Side-chain substitutions in an antibody Fv against a bacterial ASCH domain protein

The target was a bacterial ASCH domain-containing protein, and the sequence used may represent one domain of it. Its site consisted of a helix bearing charged and hydrophobic side chains, the loop following that helix, and neighbouring loops.

Target sequence: MPALSIRQPWAWLIVHGHKDIENRDWPTNFRGRLLVHAGQTMARRYYDETCEELLRMGLLPASMPAYEDLPRGGFVGWAHVTDCRQHHPSPWKQDGSHGFVLRDSSPIPFVPFKGRLGFFNVPKEAVPS

Starting Fv: VH: EVQLVQSGAEVKKPGASVKVSCKASGYISTFYVIHWVRQAPGQGLEWIGGIQFWSGYTVYRRKFQGRVTMTADTSTSTVYMELSSLRSEDTAVYYCARPETTIGLPVWGQGTLVTVSS VL: DVQVTQSPSSLSASVGDRVTITCRSSQSLRYRNGKNLLSWYLHKPGKAPQLLIYEASSRASGVPDRFSGSGSGTDFTLTISSLQPEDFATYYCMQYLKTPLTFGQGTKVEIK

Predicted complex (target, then binder):
């Protein structure tokens, strides 16, 4: 199963259906169901600055977890990559990025797993079906 | 269409506190945020802080930290801004305003005059 | 903090005149989406501020097309192509890229 490591809190925002773009500096032809891995690194200052940015933009969800409650270093849910675009009207799209357009996101119970760069393959036995 | 309706004008003495309300009508999204901005006589506009309506998460301008408290009552769709230890320089019109994505502040309350005098 | 400075502080104009107001930021206002997070407001005594322009150059809903915004990075301009009687007011720019949100000092547009 293909997986992608995404930094928190963005991984949480994706799997809970709030964020519909994953921004990368590289394109992809991959389409289909993606296992979302929450990356290990998230400094408290990064989390706090991100929440202030989202508050300022009117994009901070009511259900955003506290810093201590965000899982890191494992699988957190599913998304479906439908397109890869350099331009997209979503407020989550970064200028100059290759935006992976996401749909049908859903969370799963956290599964610890070491992440890797780029898309990586995961045995089906590693996560619940 | 969202409208923001604020409480009426207030007169306070130095050292007192004031609590201004801002009630939303219309649709309230899960991202609902309210900012507070004031304008003292002869001065420009000054941002005070903001609150996420549902979570109660707040950010205050450093100058006001320790004197300002923002709260929300989800049952009445109302946000409150309380400013304590009032001084004459806190005399101002206080506005609530709603941000929208990258649009800035498209929706404003009508303003509440707070006068601090001996 | 990000500072924004308006020029001029005031101006006198007649109905039908072209009016130009500038706003300069102490740092670039370009956000990750490529837009410049500067907005322009019209403010009359006794009224709430009214959003005119957002993302430096986009007109807010219901704003007449005589209002236009331009600029990028640190230098921004509000233009009123043909001043109308209802346009005599104080105008503010605001940056909303960084906390705290900051406003220019204001530009008062007065009837000549």
């Amino acid at each position: 199963m293909p997986a992608l490591s995404i930094r928190q809190p963005w991984a949480w925002l994706i799997v809970h259906g709030h964020k519909d773009i994953e921004n990368r500096d590289w394109p992809t032809n991959f389409r289909g169901r993606l296992l979302v891995h929450a990356g290990q690194t998230m400094a408290r200052r990064y989390y706090d600055e991100t929440c202030e940015e989202l508050l300022r933009m009117g994009l901070l969800p009511a259900s955003m977890p506290a810093y201590e409650d965000l899982p890191r270093g494992g699988f957190v849910g599913w998304a479906h990559v439908t397109d890869c675009r350099q331009h997209h009207p979503s407020p989550w799209k970064q200028d100059g990025s290759h935006g992976f357009v996401l749909r049908d996101s859903s969370p799963i119970p956290f599964v610890p797993f070491k992440g890797r760069l780029g898309f990586f393959n995961v045995p089906k036995e590693a996560v619940p079906s | 269409e969202v409208q923001l309706v604020q409480s009426g004008a207030e007169v306070k003495k130095p050292g007192a506190s004031v609590k201004v309300s801002c009630k939303a009508s219309g649709y309230i999204s899960t991202f609902y945020v309210i900012h507070w901005v004031r304008q003292a006589p002869g001065q420009g506009l000054e941002w005070i802080g903001g609150i996420q309506f549902w979570s109660g998460y707040t950010v205050y301008r450093r100058k006001f930290q320790g004197r300002v408290t923002m709260t929300a009552d989800t049952s009445t769709s109302t946000v409150y801004m309380e400013l304590s230890s009032l001084r004459s320089e806190d005399t101002a019109v206080y506005y609530c305003a709603r941000p929208e994505t990258t649009i800035g502040l498209p929706v404003w309350g009508q303003g509440t005059l707070v006068t601090v005098s001996s | 903090d990000v500072q924004v400075t308006q020029s001029p502080s005031s101006l006198s104009a007649s109905v039908g005149d072209r009016v130009t107001i500038t706003c300069r930021s102490s740092q670039s206002l370009r956000y990750r989406n490529g837009k410049n997070l500067l907005s322009w407001y019209l403010h009359k005594p006794g009224k709430a501020p009214q959003l005119l322009i957002y993302e430096a150059s986009s007109r807010a809903s219901g704003v007449p097309d005589r209002f236009s915004g331009s600029g990028s990075g640190t230098d921004f301009t509000l233009t009123i192509s043909s001043l109308q009687p209802e346009d005599f007011a104080t105008y503010y720019c605001m940056q909303y890229l960084k906390t705290p949100l900051t406003f220019g000092q204001g530009t008062k547009v007065e009837i000549k």

Binder residues are marked HC (heavy chain) or LC (light chain), and unmarked residues belong to the target. Numbering is sequential along each chain and follows no antibody scheme. All structures were computed, and each effect on binding was judged from a prediction of the interface rather than measured. Every round began from the best design so far, the incumbent, and was compared with it.

Round 1. HC Q52S shortened a CDR-H2 glutamine that lay against L55 and L60 and hydrogen-bonded to the L60 backbone. The modelled interaction became weaker, and the starting design remained the incumbent. The variant could not be placed reliably on the target, but serine was probably too short to reach that backbone.

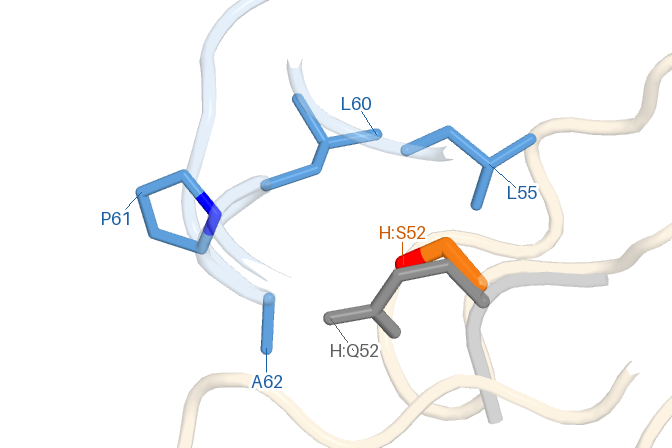
HC Q52S is shown with L55, L60, P61 and A62, with the old side chain gray, the new one orange and target residues blue. Only one of the repeated predictions is pictured each time, with dashes for its possible hydrogen bonds; the text goes by what most predictions agree on, which may be fewer bonds.

Round 2. LC Y31T replaced a CDR-L1 tyrosine that hydrogen-bonded to E53 and rested against E53 and M57. This weakened the modelled interaction, so tyrosine stayed. No dependable binding geometry emerged. Threonine keeps a hydroxyl, but presumably lacked the reach and packing surface of the ring.

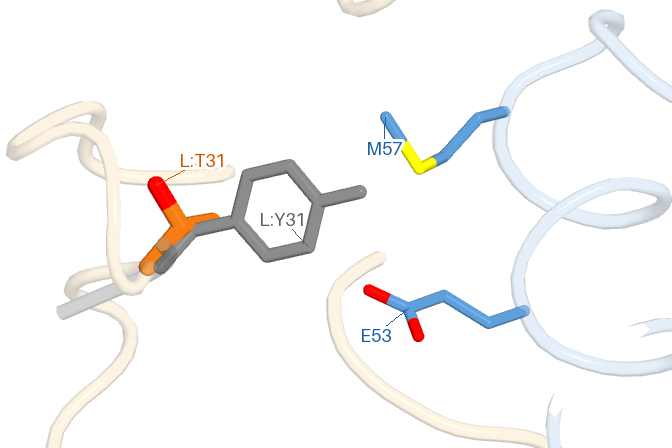
LC Y31T is shown with target E53 and M57.

Round 3. LC T99L exchanged a CDR-L3 threonine that hydrogen-bonded to R56. The modelled interaction grew stronger, and the variant became the incumbent. Leucine packed against E52 and R56, while a few heavy-chain contacts adjusted. Charged side chains have nonpolar stems, and covering these may have been worth more than the lost hydrogen bond.

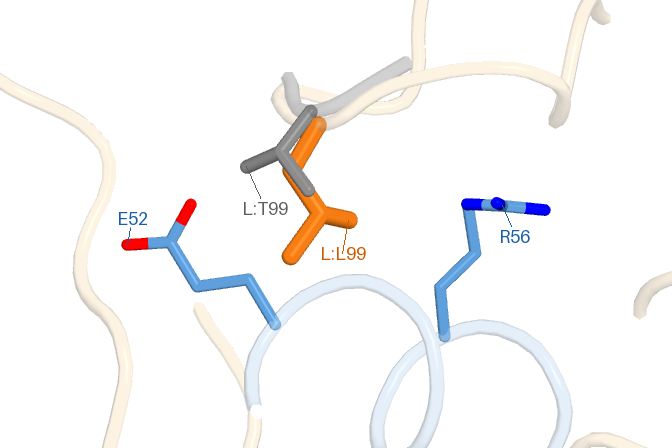
LC T99L is shown with target E52 and R56.

Round 4. LC Y96N changed a CDR-L3 tyrosine whose backbone hydrogen-bonded to R56. The result was a much stronger modelled interaction, and asparagine was carried forward. The backbone bond persisted, and the gains lay elsewhere: HC V33 met G58, HC H35 bonded to the R56 backbone, and HC P99 met M57, although some other contacts with A62 and M57 disappeared. Removing the bulky ring may have let the heavy chain settle against the end of the helix.

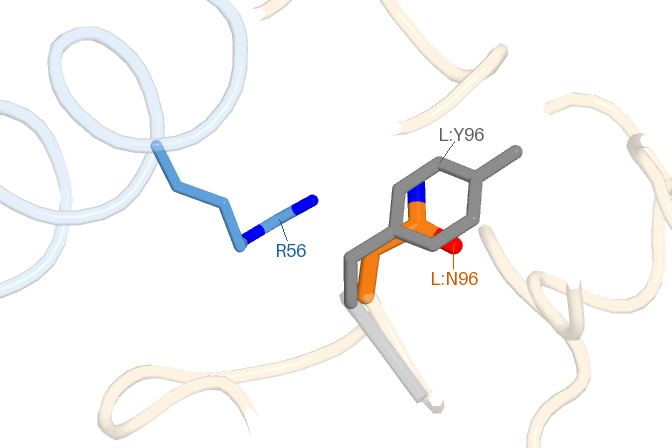
LC Y96N is shown with target R56.

Round 5. LC G34E added a side chain where a CDR-L1 glycine only grazed D95. The modelled interaction weakened sharply, and glycine was retained. Glutamate pressed against D95, bringing like charges together, and the backbone bond between LC R32 and D95 was lost, as was the HC H35 bond to R56. Charge repulsion was the likely cause.

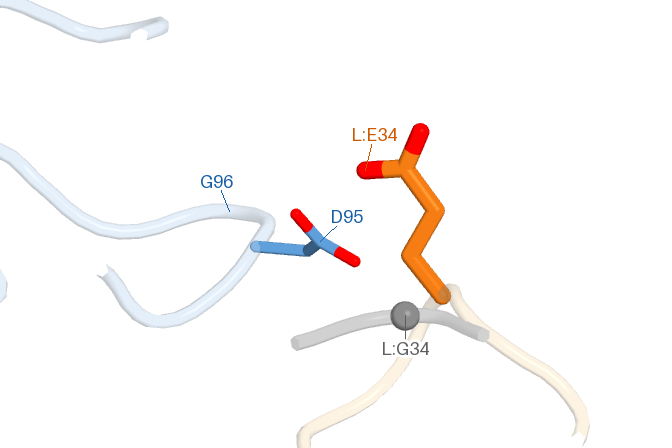
LC G34E is shown with target D95 and G96.

Round 6. HC V59P/LC R32I altered both chains. The valine had touched E52 and L55, while the arginine had made a salt bridge with E53, contact with Q94 and a backbone bond with D95. Together they made the modelled interaction much weaker, and neither was kept. Isoleucine preserved the Q94 and D95 contacts but not the salt bridge, proline lost E52, and HC H35 lost its bond to R56. Either substitution, or both, could have been responsible.

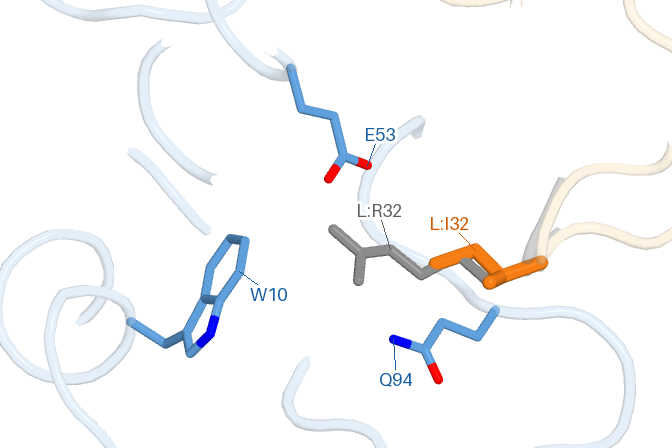
LC R32I is shown with target W10, E53 and Q94.

Round 7. HC H35Q replaced the CDR-H1 histidine bonded to the R56 backbone. The modelled interaction was essentially unchanged, so the incumbent stood. Glutamine bonded to the L55 backbone instead, apparently an even trade.

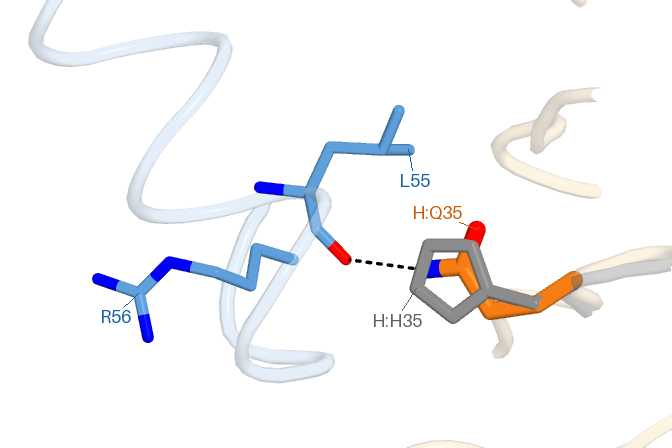
HC H35Q is shown with target L55 and R56.

Round 8. HC V33Y enlarged a CDR-H1 valine that sat against L55 and G58. A much weaker modelled interaction followed, and valine stayed. Tyrosine additionally reached L59 and L60 and bonded to the L60 backbone, but the Fv shifted, separating HC T30 from A62 and HC F31 from L59 and breaking the HC H35 bond to R56. The ring probably gained its own contacts by displacing its neighbours.

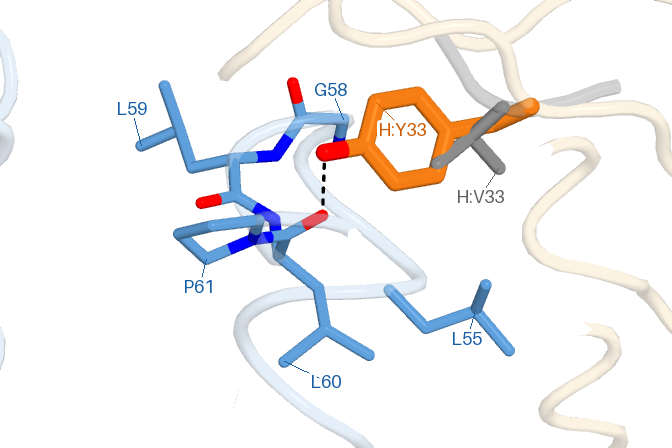
HC V33Y is shown with target L55, G58, L59, L60 and P61.

Round 9. LC N96E changed the asparagine from round 4, whose backbone bonded to R56. The modelled interaction became far weaker, leaving asparagine in place. Glutamate kept that bond, but the HC H35 and HC P99 contacts gained in round 4 vanished, despite other new contacts with M57 and G58. Since tyrosine and glutamate both trailed asparagine, a compact, neutral side chain seemed to suit the surrounding packing best.

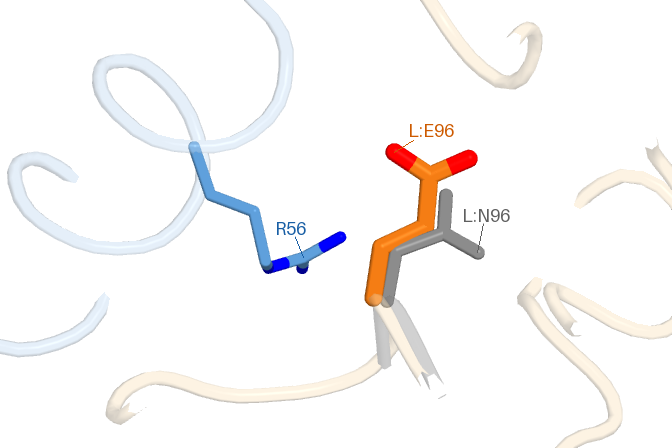
LC N96E is shown with target R56.

Round 10. HC T30D/LC L37M replaced a CDR-H1 threonine that shared a backbone hydrogen bond with A62 and a CDR-L1 leucine that only brushed R56. The pair strengthened the modelled interaction, and both entered the incumbent. Aspartate kept the backbone bond and added packing and hydrogen bonding at A62, whereas methionine had no consistent target contact. The closer fit at A62 was a plausible reason, but neither substitution was tested alone.

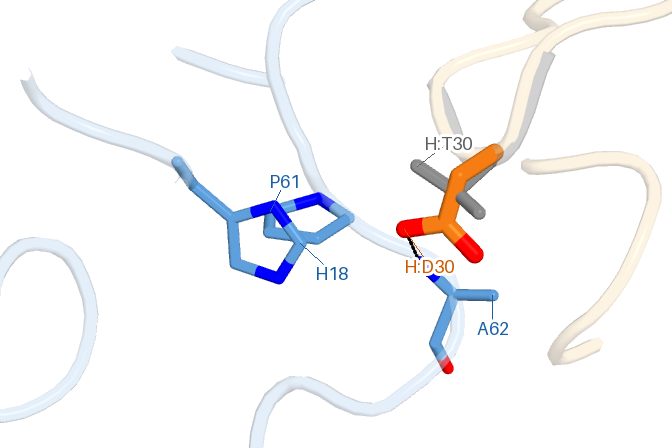
HC T30D is shown with target H18, P61 and A62.

Round 11. HC V33I/LC L97S changed the valine against L55 and G58 and a CDR-L3 leucine whose backbone bonded to R56. The modelled interaction stayed about level, and the pair was not adopted. Isoleucine also reached L60, serine kept the backbone bond, and HC H35 switched from the R56 backbone to that of L55. Both changes appeared tolerable, although opposing effects could have cancelled.

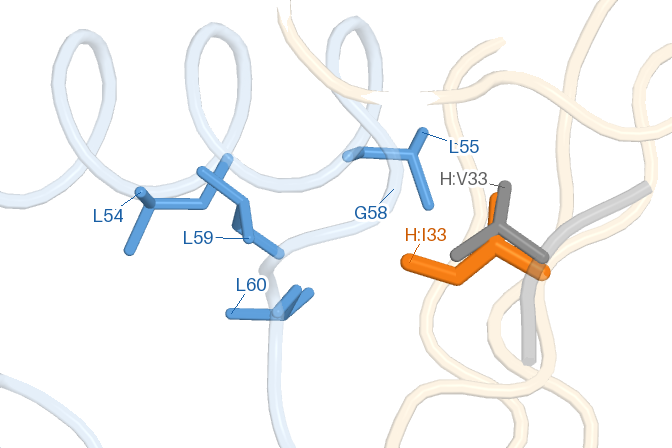
HC V33I is shown with target L54, L55, G58, L59 and L60.

Round 12. HC Q52Y put a ring in place of the glutamine that touched L60 and bonded to its backbone. The modelled interaction was greatly weakened, and glutamine remained. The predicted complex was too uncertain to assign contacts. With both serine and tyrosine faring worse, this position seemed to favor the length and flexible amide of glutamine.

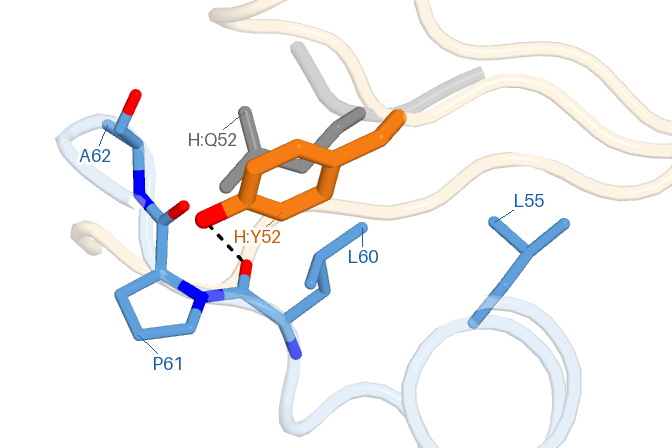
HC Q52Y is shown with target L55, L60, P61 and A62.

Round 13. HC P99K replaced a CDR-H3 proline resting on M57. The modelled interaction came out much weaker, so proline was kept. Lysine touched R56 and bonded to its backbone, while HC H35 lost its bond there and other heavy-chain contacts rearranged. A positive charge beside arginine, or the loss of proline's rigidity, may have outweighed the new bond.

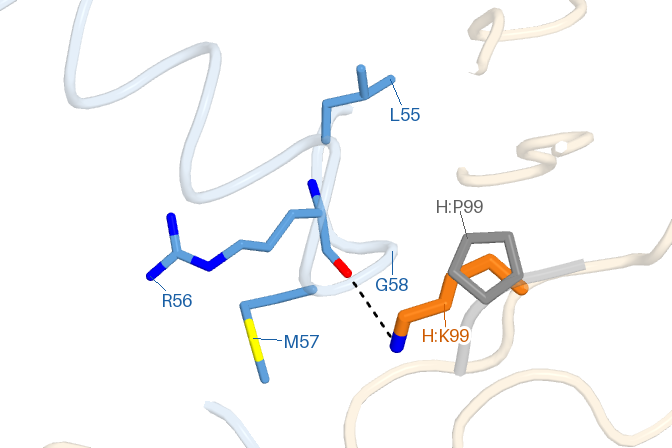
HC P99K is shown with target L55, R56, M57 and G58.

Round 14. HC I51P changed a CDR-H2 isoleucine that made only marginal contact with L55. It left the modelled interaction far weaker and was dropped. Proline was equally peripheral, yet HC H35, HC V59 and HC P99 lost contacts with R56, E52 and M57, respectively. Proline restricts the backbone and has no amide hydrogen, so it may have distorted the structure supporting these residues.

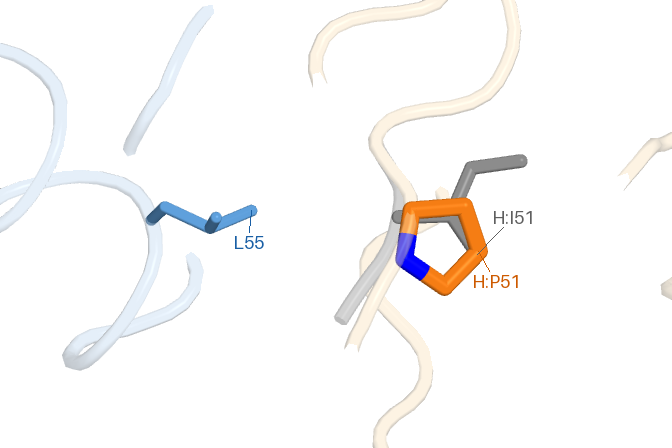
HC I51P is shown with target L55.

Round 15. HC F31K exchanged a CDR-H1 phenylalanine lying across H18, L59, L60 and P61. The modelled interaction got stronger, and lysine joined the incumbent. It preserved those contacts and added a hydrogen bond to H18. Its long carbon stem probably stood in for the ring while its amine supplied a polar partner.

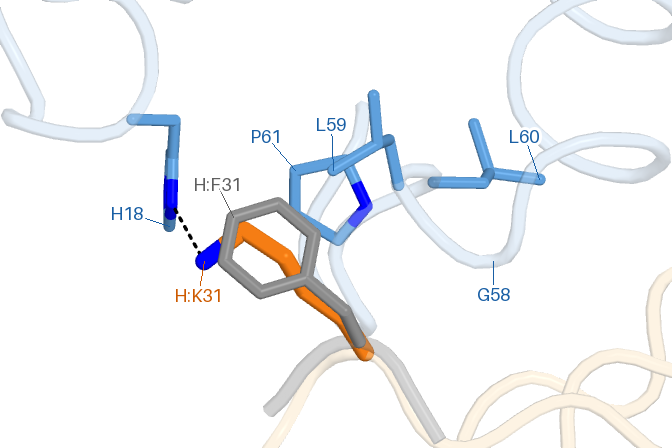
HC F31K is shown with target H18, G58, L59, L60 and P61.

Round 16. HC T101A trimmed a CDR-H3 threonine that touched L59 and P91 and shared a backbone bond with M57. There was no appreciable change in the modelled interaction, and threonine stayed. Alanine kept only the backbone bond, suggesting that the side-chain packing had contributed little.

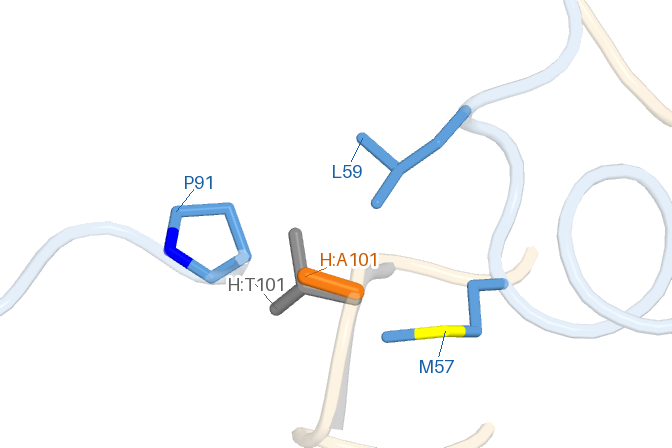
HC T101A is shown with target M57, L59 and P91.

The best design overall was the incumbent from round 15, carrying HC T30D/F31K and LC L37M/Y96N/T99L. Its modelled interaction was much stronger than that of the start, and its interface was predicted with confidence.

Final Fv: VH: EVQLVQSGAEVKKPGASVKVSCKASGYISDKYVIHWVRQAPGQGLEWIGGIQFWSGYTVYRRKFQGRVTMTADTSTSTVYMELSSLRSEDTAVYYCARPETTIGLPVWGQGTLVTVSS VL: DVQVTQSPSSLSASVGDRVTITCRSSQSLRYRNGKNMLSWYLHKPGKAPQLLIYEASSRASGVPDRFSGSGSGTDFTLTISSLQPEDFATYYCMQNLKLPLTFGQGTKVEIK

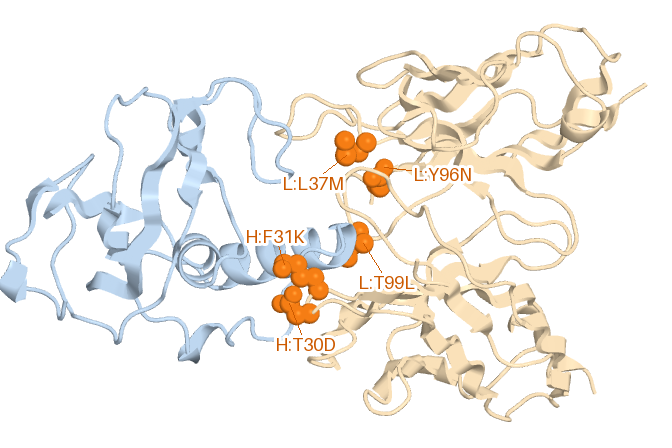
The whole final complex is shown with the target pale blue, the binder pale orange and the side chains that differ from the start as orange spheres.

The predictions favored a binder that combined packing from L55 to A62 with hydrogen bonds to the backbone of that stretch. On the heavy chain, this meant glutamine at HC 52, a small branched residue at HC 33, histidine or glutamine at HC 35, proline at HC 99, and lysine at HC 31 to reach H18. Aspartate at HC 30 was favored together with methionine at LC 37, while HC 101 seemed to need little beyond its backbone.

On the light chain, the predictions favored compact, neutral asparagine at LC 96, leucine at LC 99 against E52 and R56, and tyrosine at LC 31 against E53 and M57. Arginines at LC 30 and LC 32 complemented D95 and E53, though their separate contributions were not tested. The changes to avoid were acidic residues at LC 34 or LC 96, large rings at HC 33 or HC 52, shortened side chains at HC 52 or LC 31, lysine at HC 99, and proline at HC 51.